Biochemist: The surface our binder covers is a patch of strands, loops and one helix face on an acyltransferase from Gammaproteobacteria. The target sequence is: MSLDDDLLNAELGETNDVFRLSRVGELKLASYRMFAQAKKTIDIFSYDLDPRVLSDREIEQAVLTLVKRSRHSRVRMLVFETTALQGVDHRLISLLQSFSSYITLKVLSKNYQTIPFSFYLVDDAGLIYRSNHNELETQVFFNEKLKVKDYQKQFDEMWEQSRIASEFRTLGI

Our starting design, a helical minibinder of 67 residues, is: MNLSPEERKYYKEIAEKATDLEKARQRYDEVKAAKGNASADQDAELAFGSEVLKAGMKLNRVVRSGQ

Here is the predicted structure of the unmutated complex.
């Protein structure tokens, strides 16, 4: 009946309902629920990995489960800047440092800096789309293969043109 | 002070692609602003978001071609 109950019941690749979120707790729950169902890939396009949302124990556990699932599992994080991450104990950065063969962080060219939105892609069907990184308004799609295919193509091209954030790999001790 | 033909082409392409990106961003913002209108479509927001990403990549390709 509540949005939280609906998110707890949503199934990646099956649930066609579109969820609209406007609160941090909802965005955490939706991200956790979708990431926990990942079987192959999680791609994160974000301004700075928003610690209020993504530096979360349950989200960390979901990502860990994915990378332990298969040697072919991949988590890719594409951010605009890393300055705020260098002074923060971000759970996903800690995982990156422990699982660098599976988890990669890249930094987007400054030429993209007018892009206001962020999104997460999970396998071939999951999309979490945050309309502006300064706001919490988010749309969640558990089964939207056409939109995911389009955004995956754009993510892949941006990824290939971005630099590896090597500054975190040497700080993993 | 005079740019070579190659440099003029490069900066002209940058200006064109930067303008395309700004126009794509403006369309995205307009669709977001219209969400309170019953005719606004969530599929439209994501379609214009995709166009912003494409415009950004075209700008980035031109910038990198001068490196």

Structural biologist: The binder's second helix lies across the target's strands and helix, while its first helix mostly meets loops. Target Val18 and Arg20 aside, residues we number below 100 are the binder's, and the rest are the target's. Every structure and outcome we discuss is computed, not measured. Each round is compared with the best design so far, the reference.

Biochemist: We begin with Gln42→Asp, in the second helix. Beneficial, detrimental or neutral?

Structural biologist: Beneficial, by prediction. Glutamine hydrogen-bonds to target Arg20 and rests against Gln139. The shorter, negatively charged aspartate forms a salt bridge with Arg20 and touches Phe141, while binder Lys35, Asn37 and Leu46 pick up contacts nearby. The gain could come from the charge pairing or from that wider adjustment. Asp42 enters the reference.

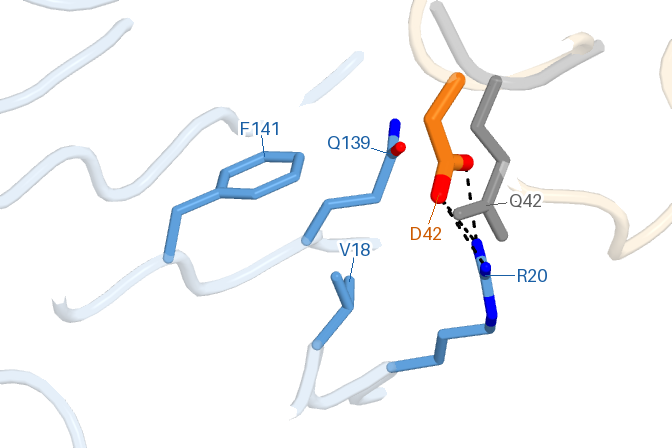
Gln42→Asp near target Arg20, Gln139 and Phe141, with the old side chain gray, the new one orange and target residues blue. In every panel, a dashed line is a polar contact in that particular model; some don't hold up in repeat predictions, and the text doesn't count them.

Biochemist: How does Leu53→Asn fare against that reference?

Structural biologist: It is predicted to fare far worse. Leu53, midway along the second helix, sits among target Ile115, Phe117, Phe119, Tyr151, Gln154 and Met158. Asparagine keeps only Phe117 and Gln154. Its new hydrogen bond to Gln154 is probably poor compensation for putting an amide in a largely hydrophobic pocket. Leucine stays.

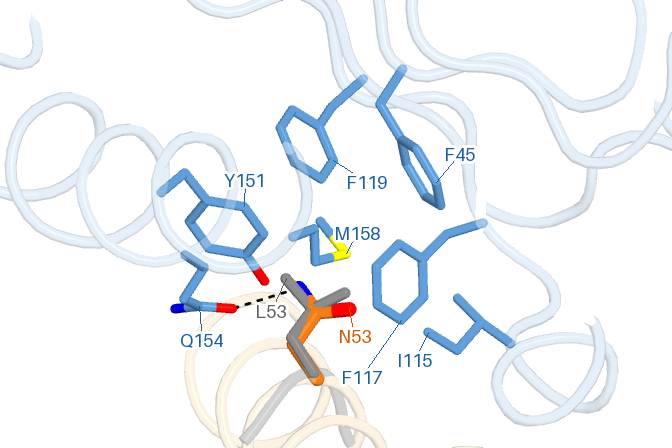
Leu53→Asn among target Ile115, Phe117, Phe119, Tyr151, Gln154 and Met158.

Biochemist: Does Ser50→Val, a turn earlier, improve binding?

Structural biologist: No, it's roughly neutral in the model. Valine gives up serine's hydrogen bond to target Asp150, keeps the contacts with Tyr151 and adds packing against Gln154. The exchange seems to balance, so we keep serine.

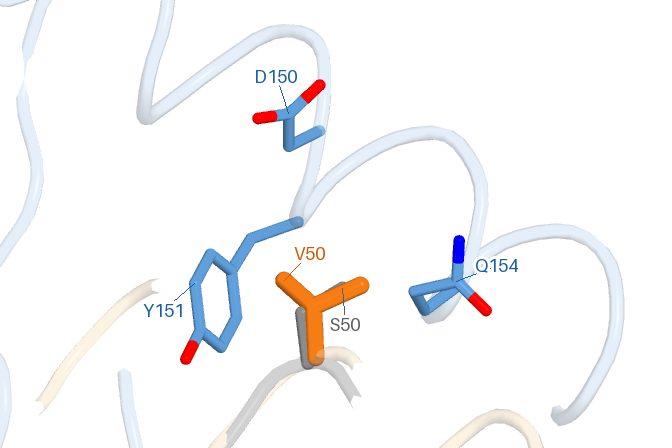
Ser50→Val beside target Asp150, Tyr151 and Gln154.

Biochemist: What does Glu45→Arg/Gly56→Tyr do to the bound state?

Structural biologist: The modelled bound state is destabilised. Glu45 lies against target Tyr129 and hydrogen-bonds to Ser131 and Gln139, whereas arginine only grazes that area. Binder Asp43 also loses its salt bridge to Lys147. Farther along the helix, tyrosine gains packing and hydrogen bonds around target Thr114 and Ile115, where glycine offers almost nothing. Extra contacts evidently don't guarantee a better design, though we can't blame either substitution alone. Neither is kept.

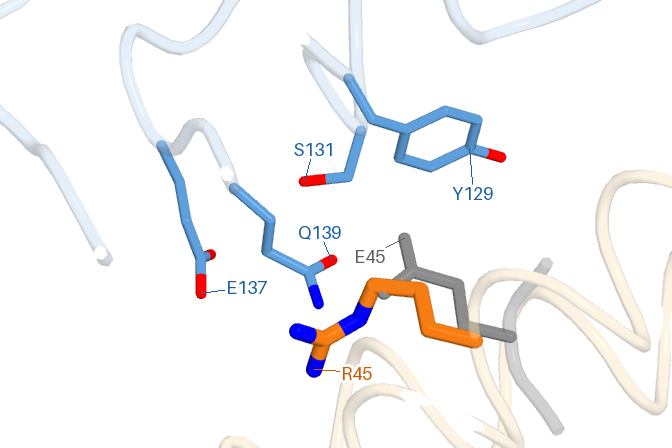
Glu45→Arg near target Tyr129, Ser131, Glu137 and Gln139.

Biochemist: Does Asp42→Phe weaken the interaction?

Structural biologist: No, the predicted interaction is essentially unaffected. The salt bridge goes, but the ring lies against target Val18, Arg20 and Gln139, and binder Lys35 pairs with Glu137. So a negative charge isn't essential at 42, perhaps because packing can replace it. Aspartate remains.

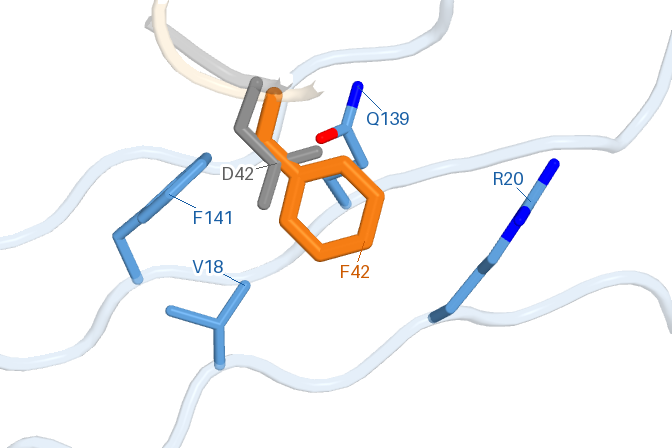
Asp42→Phe with target Val18, Arg20, Gln139 and Phe141.

Biochemist: Tighter or looser after Asp42→Glu?

Structural biologist: Neither, really, as computed. Glutamate keeps the salt bridge to target Arg20 and touches Gln139 instead of Phe141. The site appears to have room for either acid, and the reference stands.

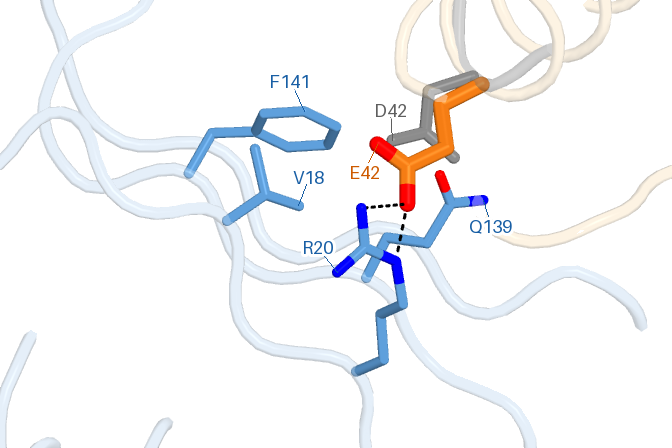
Asp42→Glu with target Arg20, Gln139 and Phe141.

Biochemist: Which label suits Glu45→Asp/Met57→Arg: beneficial, detrimental or neutral?

Structural biologist: Strongly detrimental, the prediction says. The shorter acid at 45 loses the hydrogen bonds to target Ser131 and Gln139 and hardly reaches Tyr129. Met57 lies against Tyr112, Gln154, Glu157 and Met158; arginine gains a salt bridge to Glu157 but leaves Gln154 and Met158. Lost packing at either site could be responsible, and we take neither substitution forward.

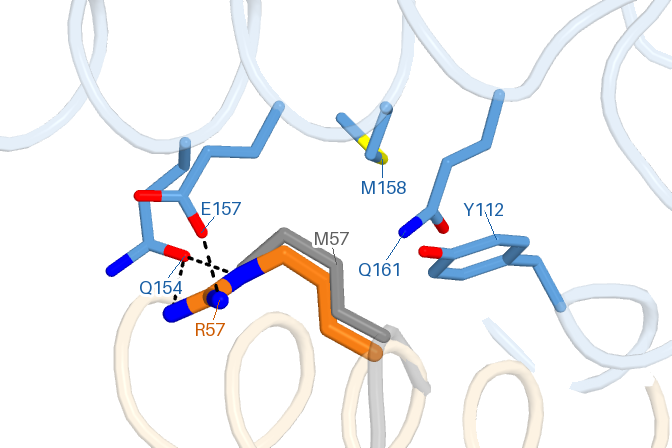
Met57→Arg near target Tyr112, Gln154, Glu157 and Met158.

Biochemist: How does Gly49→Thr/Val63→Met fare?

Structural biologist: Worse, in the model. Gly49 just brushes target Phe117, Tyr129 and Tyr151. Threonine presses against all three and hydrogen-bonds to Tyr129, but binder Tyr28 loses its contact with Pro116, and Lys32 and Glu45 lose theirs with Ser131. Position 63 touches target Asn111 either way. Added bulk at 49 may displace its neighbours, although this round doesn't isolate that. Both are set aside.

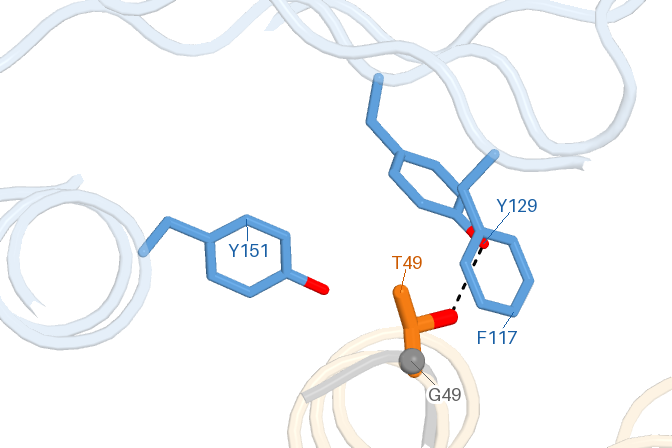
Gly49→Thr facing target Phe117, Tyr129 and Tyr151.

Biochemist: Does Glu45→Leu improve binding?

Structural biologist: Yes, predicted binding improves. Leucine keeps the packing against target Tyr129 and gives up the hydrogen bonds to Ser131 and Gln139, while binder Asp42 now bonds to Gln139. Burying a carboxylate means stripping away its water, and glutamate's hydrogen bonds may not repay that cost. A nonpolar side chain plausibly suits the aromatic neighbour better. Leu45 joins Asp42 in the reference.

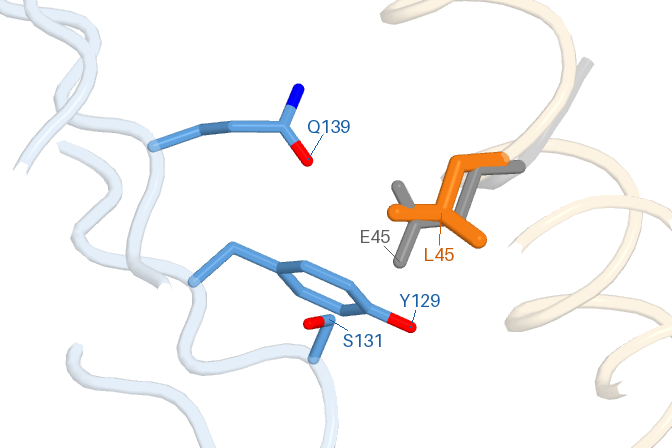
Glu45→Leu beside target Tyr129, Ser131 and Gln139.

Biochemist: How would you characterise the bound state after Asn37→Gln, in the loop between the binder's helices?

Structural biologist: Its computed stability is about the same. The contact through a backbone hydrogen bond with target Arg20 survives, while asparagine's packing against that residue disappears, apparently at little cost. We retain Asn37.

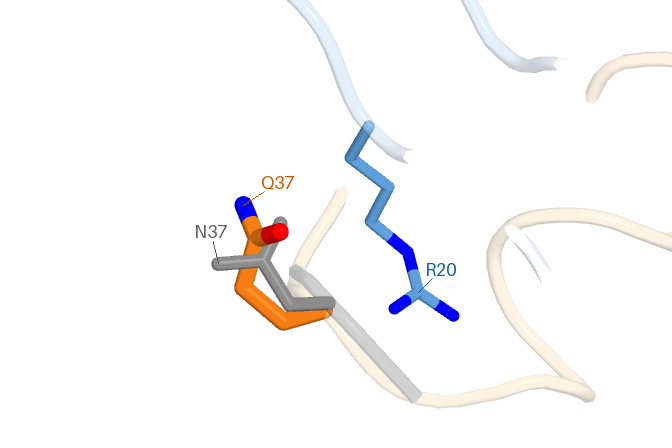
Asn37→Gln next to target Arg20.

Biochemist: Does Leu46→Lys/Met57→Ala weaken the interaction?

Structural biologist: Yes, it is predicted to weaken it greatly. In the reference, Leu46 nestles among target Leu127, Tyr129, Phe141, Lys147 and Tyr151, and Met57 covers Tyr112, Gln154 and Glu157. The variant can't be placed reliably on the target, so I can't describe new contacts. A positive charge in a greasy site beside Lys147 is likely unfavourable, and alanine removes most of the side chain at 57. Either or both could matter; the reference is unchanged.

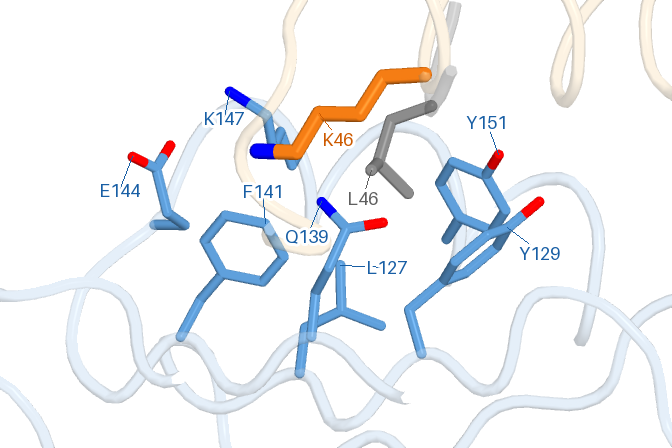
Leu46→Lys, overlaid on the reference's pose, among target Leu127, Tyr129, Phe141, Lys147 and Tyr151.

Biochemist: Tighter or looser with Arg64→Met, near the binder's C terminus?

Structural biologist: Neither, by prediction. Arginine touches target Gln161, and methionine finds no lasting partner. That peripheral contact seems to contribute little. Arg64 stays.

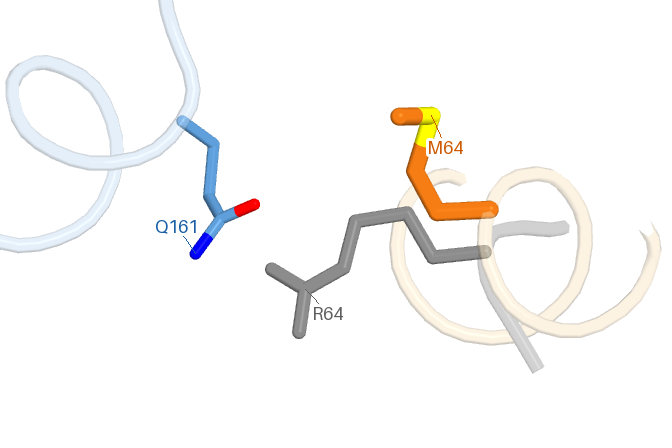
Arg64→Met near target Gln161.

Biochemist: Now Ser50→Val with Leu45 in place. Beneficial, detrimental or neutral?

Structural biologist: Neutral again in the model. Valine makes the same trade, losing the hydrogen bond to target Asp150 and gaining contact with Gln154. Binder Asp42 also stops packing against Gln139. Serine remains in the reference.

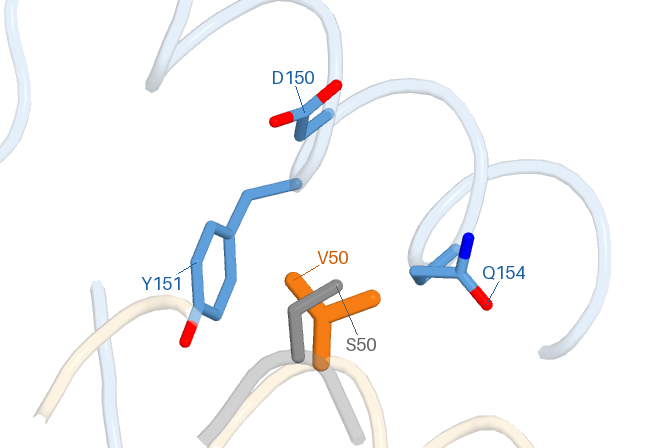
Ser50→Val with target Asp150, Tyr151 and Gln154.

Biochemist: How does Leu21→Phe/Met57→Ile fare against the reference?

Structural biologist: It is predicted to fare better. Leu21, on the first helix, only skims target Asn111 and Thr114 in the reference, whereas the larger phenylalanine reaches Tyr112 and Ile115. Isoleucine at 57 gives up Tyr112, keeps Gln154 and Glu157, and adds Met158 and a backbone hydrogen bond to Gln161. The two may cover this nonpolar stretch more fully between them, but the credit belongs to the pair. Both enter the reference.

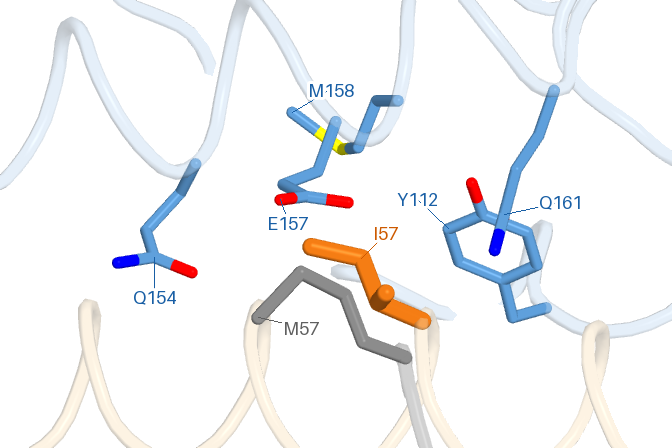
Met57→Ile among target Tyr112, Gln154, Glu157, Met158 and Gln161.

Biochemist: Does Arg25→Ile/Ser50→Val improve on that?

Structural biologist: No, the computed effect is roughly neutral. On the first helix, isoleucine rests against target Thr114 and Pro116 just as arginine does, suggesting that the charge matters little there. Valine again swaps the Asp150 hydrogen bond for contact with Gln154. Neither is carried forward.

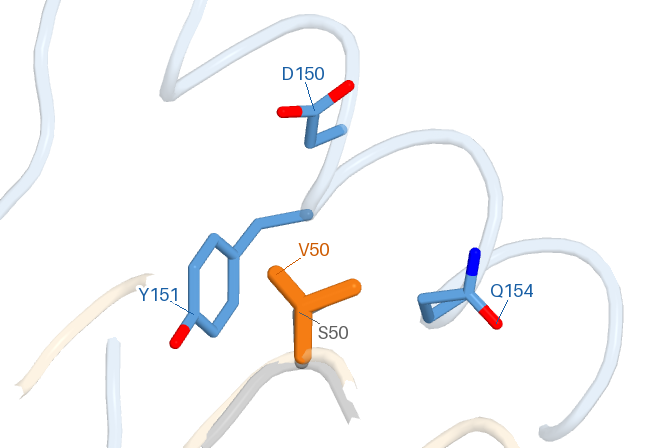
Ser50→Val alongside target Asp150, Tyr151 and Gln154.

Biochemist: What is the impact of Val52→Ile/Leu53→Met on the bound state?

Structural biologist: It is about equally stable in the model. Isoleucine keeps valine's contacts with target Ile115 and Phe117 and adds Pro116. Methionine retains all of leucine's partners except Ile115. Set beside the asparagine result, this suggests that the pocket wants hydrophobic bulk but allows some variation in shape. We keep Val52 and Leu53.

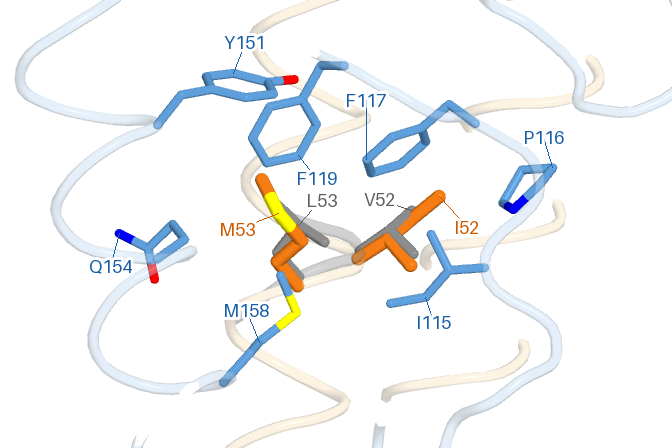
Val52→Ile/Leu53→Met among target Ile115, Pro116, Phe117, Phe119, Tyr151 and Met158.

Biochemist: Does Leu46→Thr weaken the interaction?

Structural biologist: No, it is expected to be essentially unaffected. Threonine loses packing against target Leu127 and Tyr151, but still meets Tyr129, Phe141 and Lys147, and the backbone hydrogen bond to Tyr151 persists. A smaller, uncharged residue seems adequate, though the contacts don't show why the loss costs so little. Leucine stays.

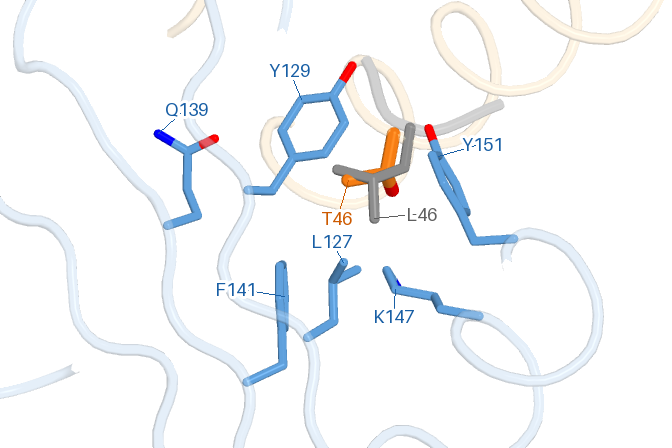
Leu46→Thr among target Leu127, Tyr129, Phe141, Lys147 and Tyr151.

Biochemist: Tighter or looser after Asp42→Tyr/Ser50→Tyr?

Structural biologist: Looser, by prediction. Tyr42 lies against target Val18, Arg20, Gln139 and Phe141 but lacks aspartate's salt bridge and hydrogen bond, and binder Asn37 lets go of Arg20. Tyr50 hydrogen-bonds to Gln154 instead of Asp150, while binder Lys54 loses contact with Gln154. Since phenylalanine is tolerated at 42 in an earlier reference, a ring there isn't an obvious culprit. Two large rings may disturb their neighbours, but their effects can't be separated. Neither is kept.

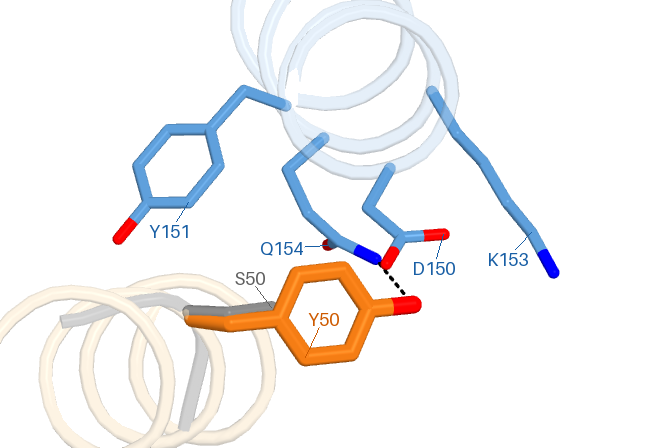
Ser50→Tyr near target Asp150, Tyr151, Lys153 and Gln154.

Biochemist: And your label for Tyr28→Phe, on the first helix?

Structural biologist: Neutral, as computed. Removing the hydroxyl costs the hydrogen bonds to target Tyr129 and the Ser131 backbone. The ring still lies against Pro116 and Phe117 and now packs against Tyr129 too, so it probably does most of the work. Tyr28 remains.

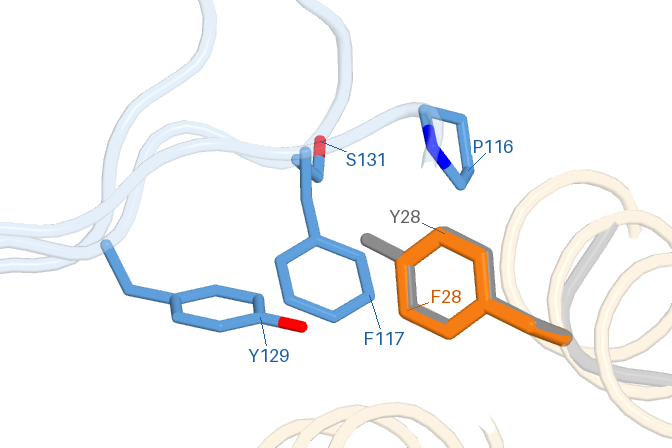
Tyr28→Phe beside target Pro116, Phe117, Tyr129 and Ser131.

Biochemist: Which design ranks highest overall?

Structural biologist: The one carrying Leu21→Phe/Gln42→Asp/Glu45→Leu/Met57→Ile. It ranks far above the start, and its interface is predicted with confidence. Its sequence is: MNLSPEERKYYKEIAEKATDFEKARQRYDEVKAAKGNASADDDALLAFGSEVLKAGIKLNRVVRSGQ

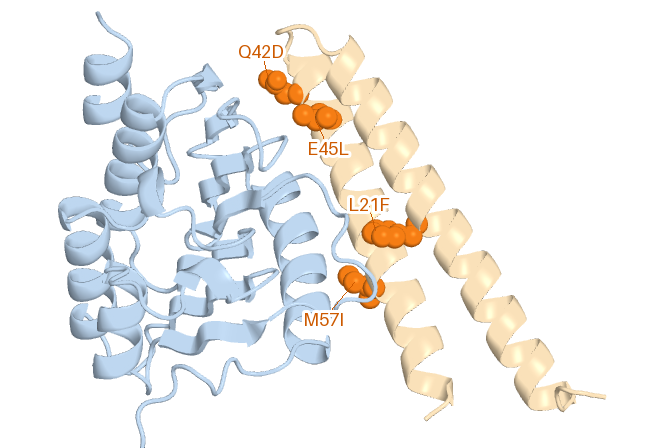
The whole final complex, with the target pale blue, the binder pale orange and the side chains that differ from the start as orange spheres.

Biochemist: So what does this target want from a binder?

Structural biologist: The predictions favour a hydrophobic centre on the second helix. That means leucine at 53, or methionine alongside Ile52, in the pocket lined by target Phe117, Phe119, Tyr151 and Met158. It also means leucine at 45 against Tyr129, and leucine or threonine at 46. Phe21 and Ile57 are favoured as a pair, and either tyrosine or phenylalanine at 28 covers target Pro116 and Phe117.

The rim looks more permissive. Facing target Arg20, aspartate at 42 outranks glutamine, and glutamate or phenylalanine does about as well as aspartate. Serine and valine both serve at 50, and the substitutions at 25, 37 and 64 make little difference.

The clearest thing to avoid is a small polar residue such as asparagine at 53. The predictions also disfavour designs with arginine or aspartate at 45, lysine at 46, arginine or alanine at 57, threonine at 49, or tyrosine at 50 or 56, though each of those warnings rests on paired substitutions.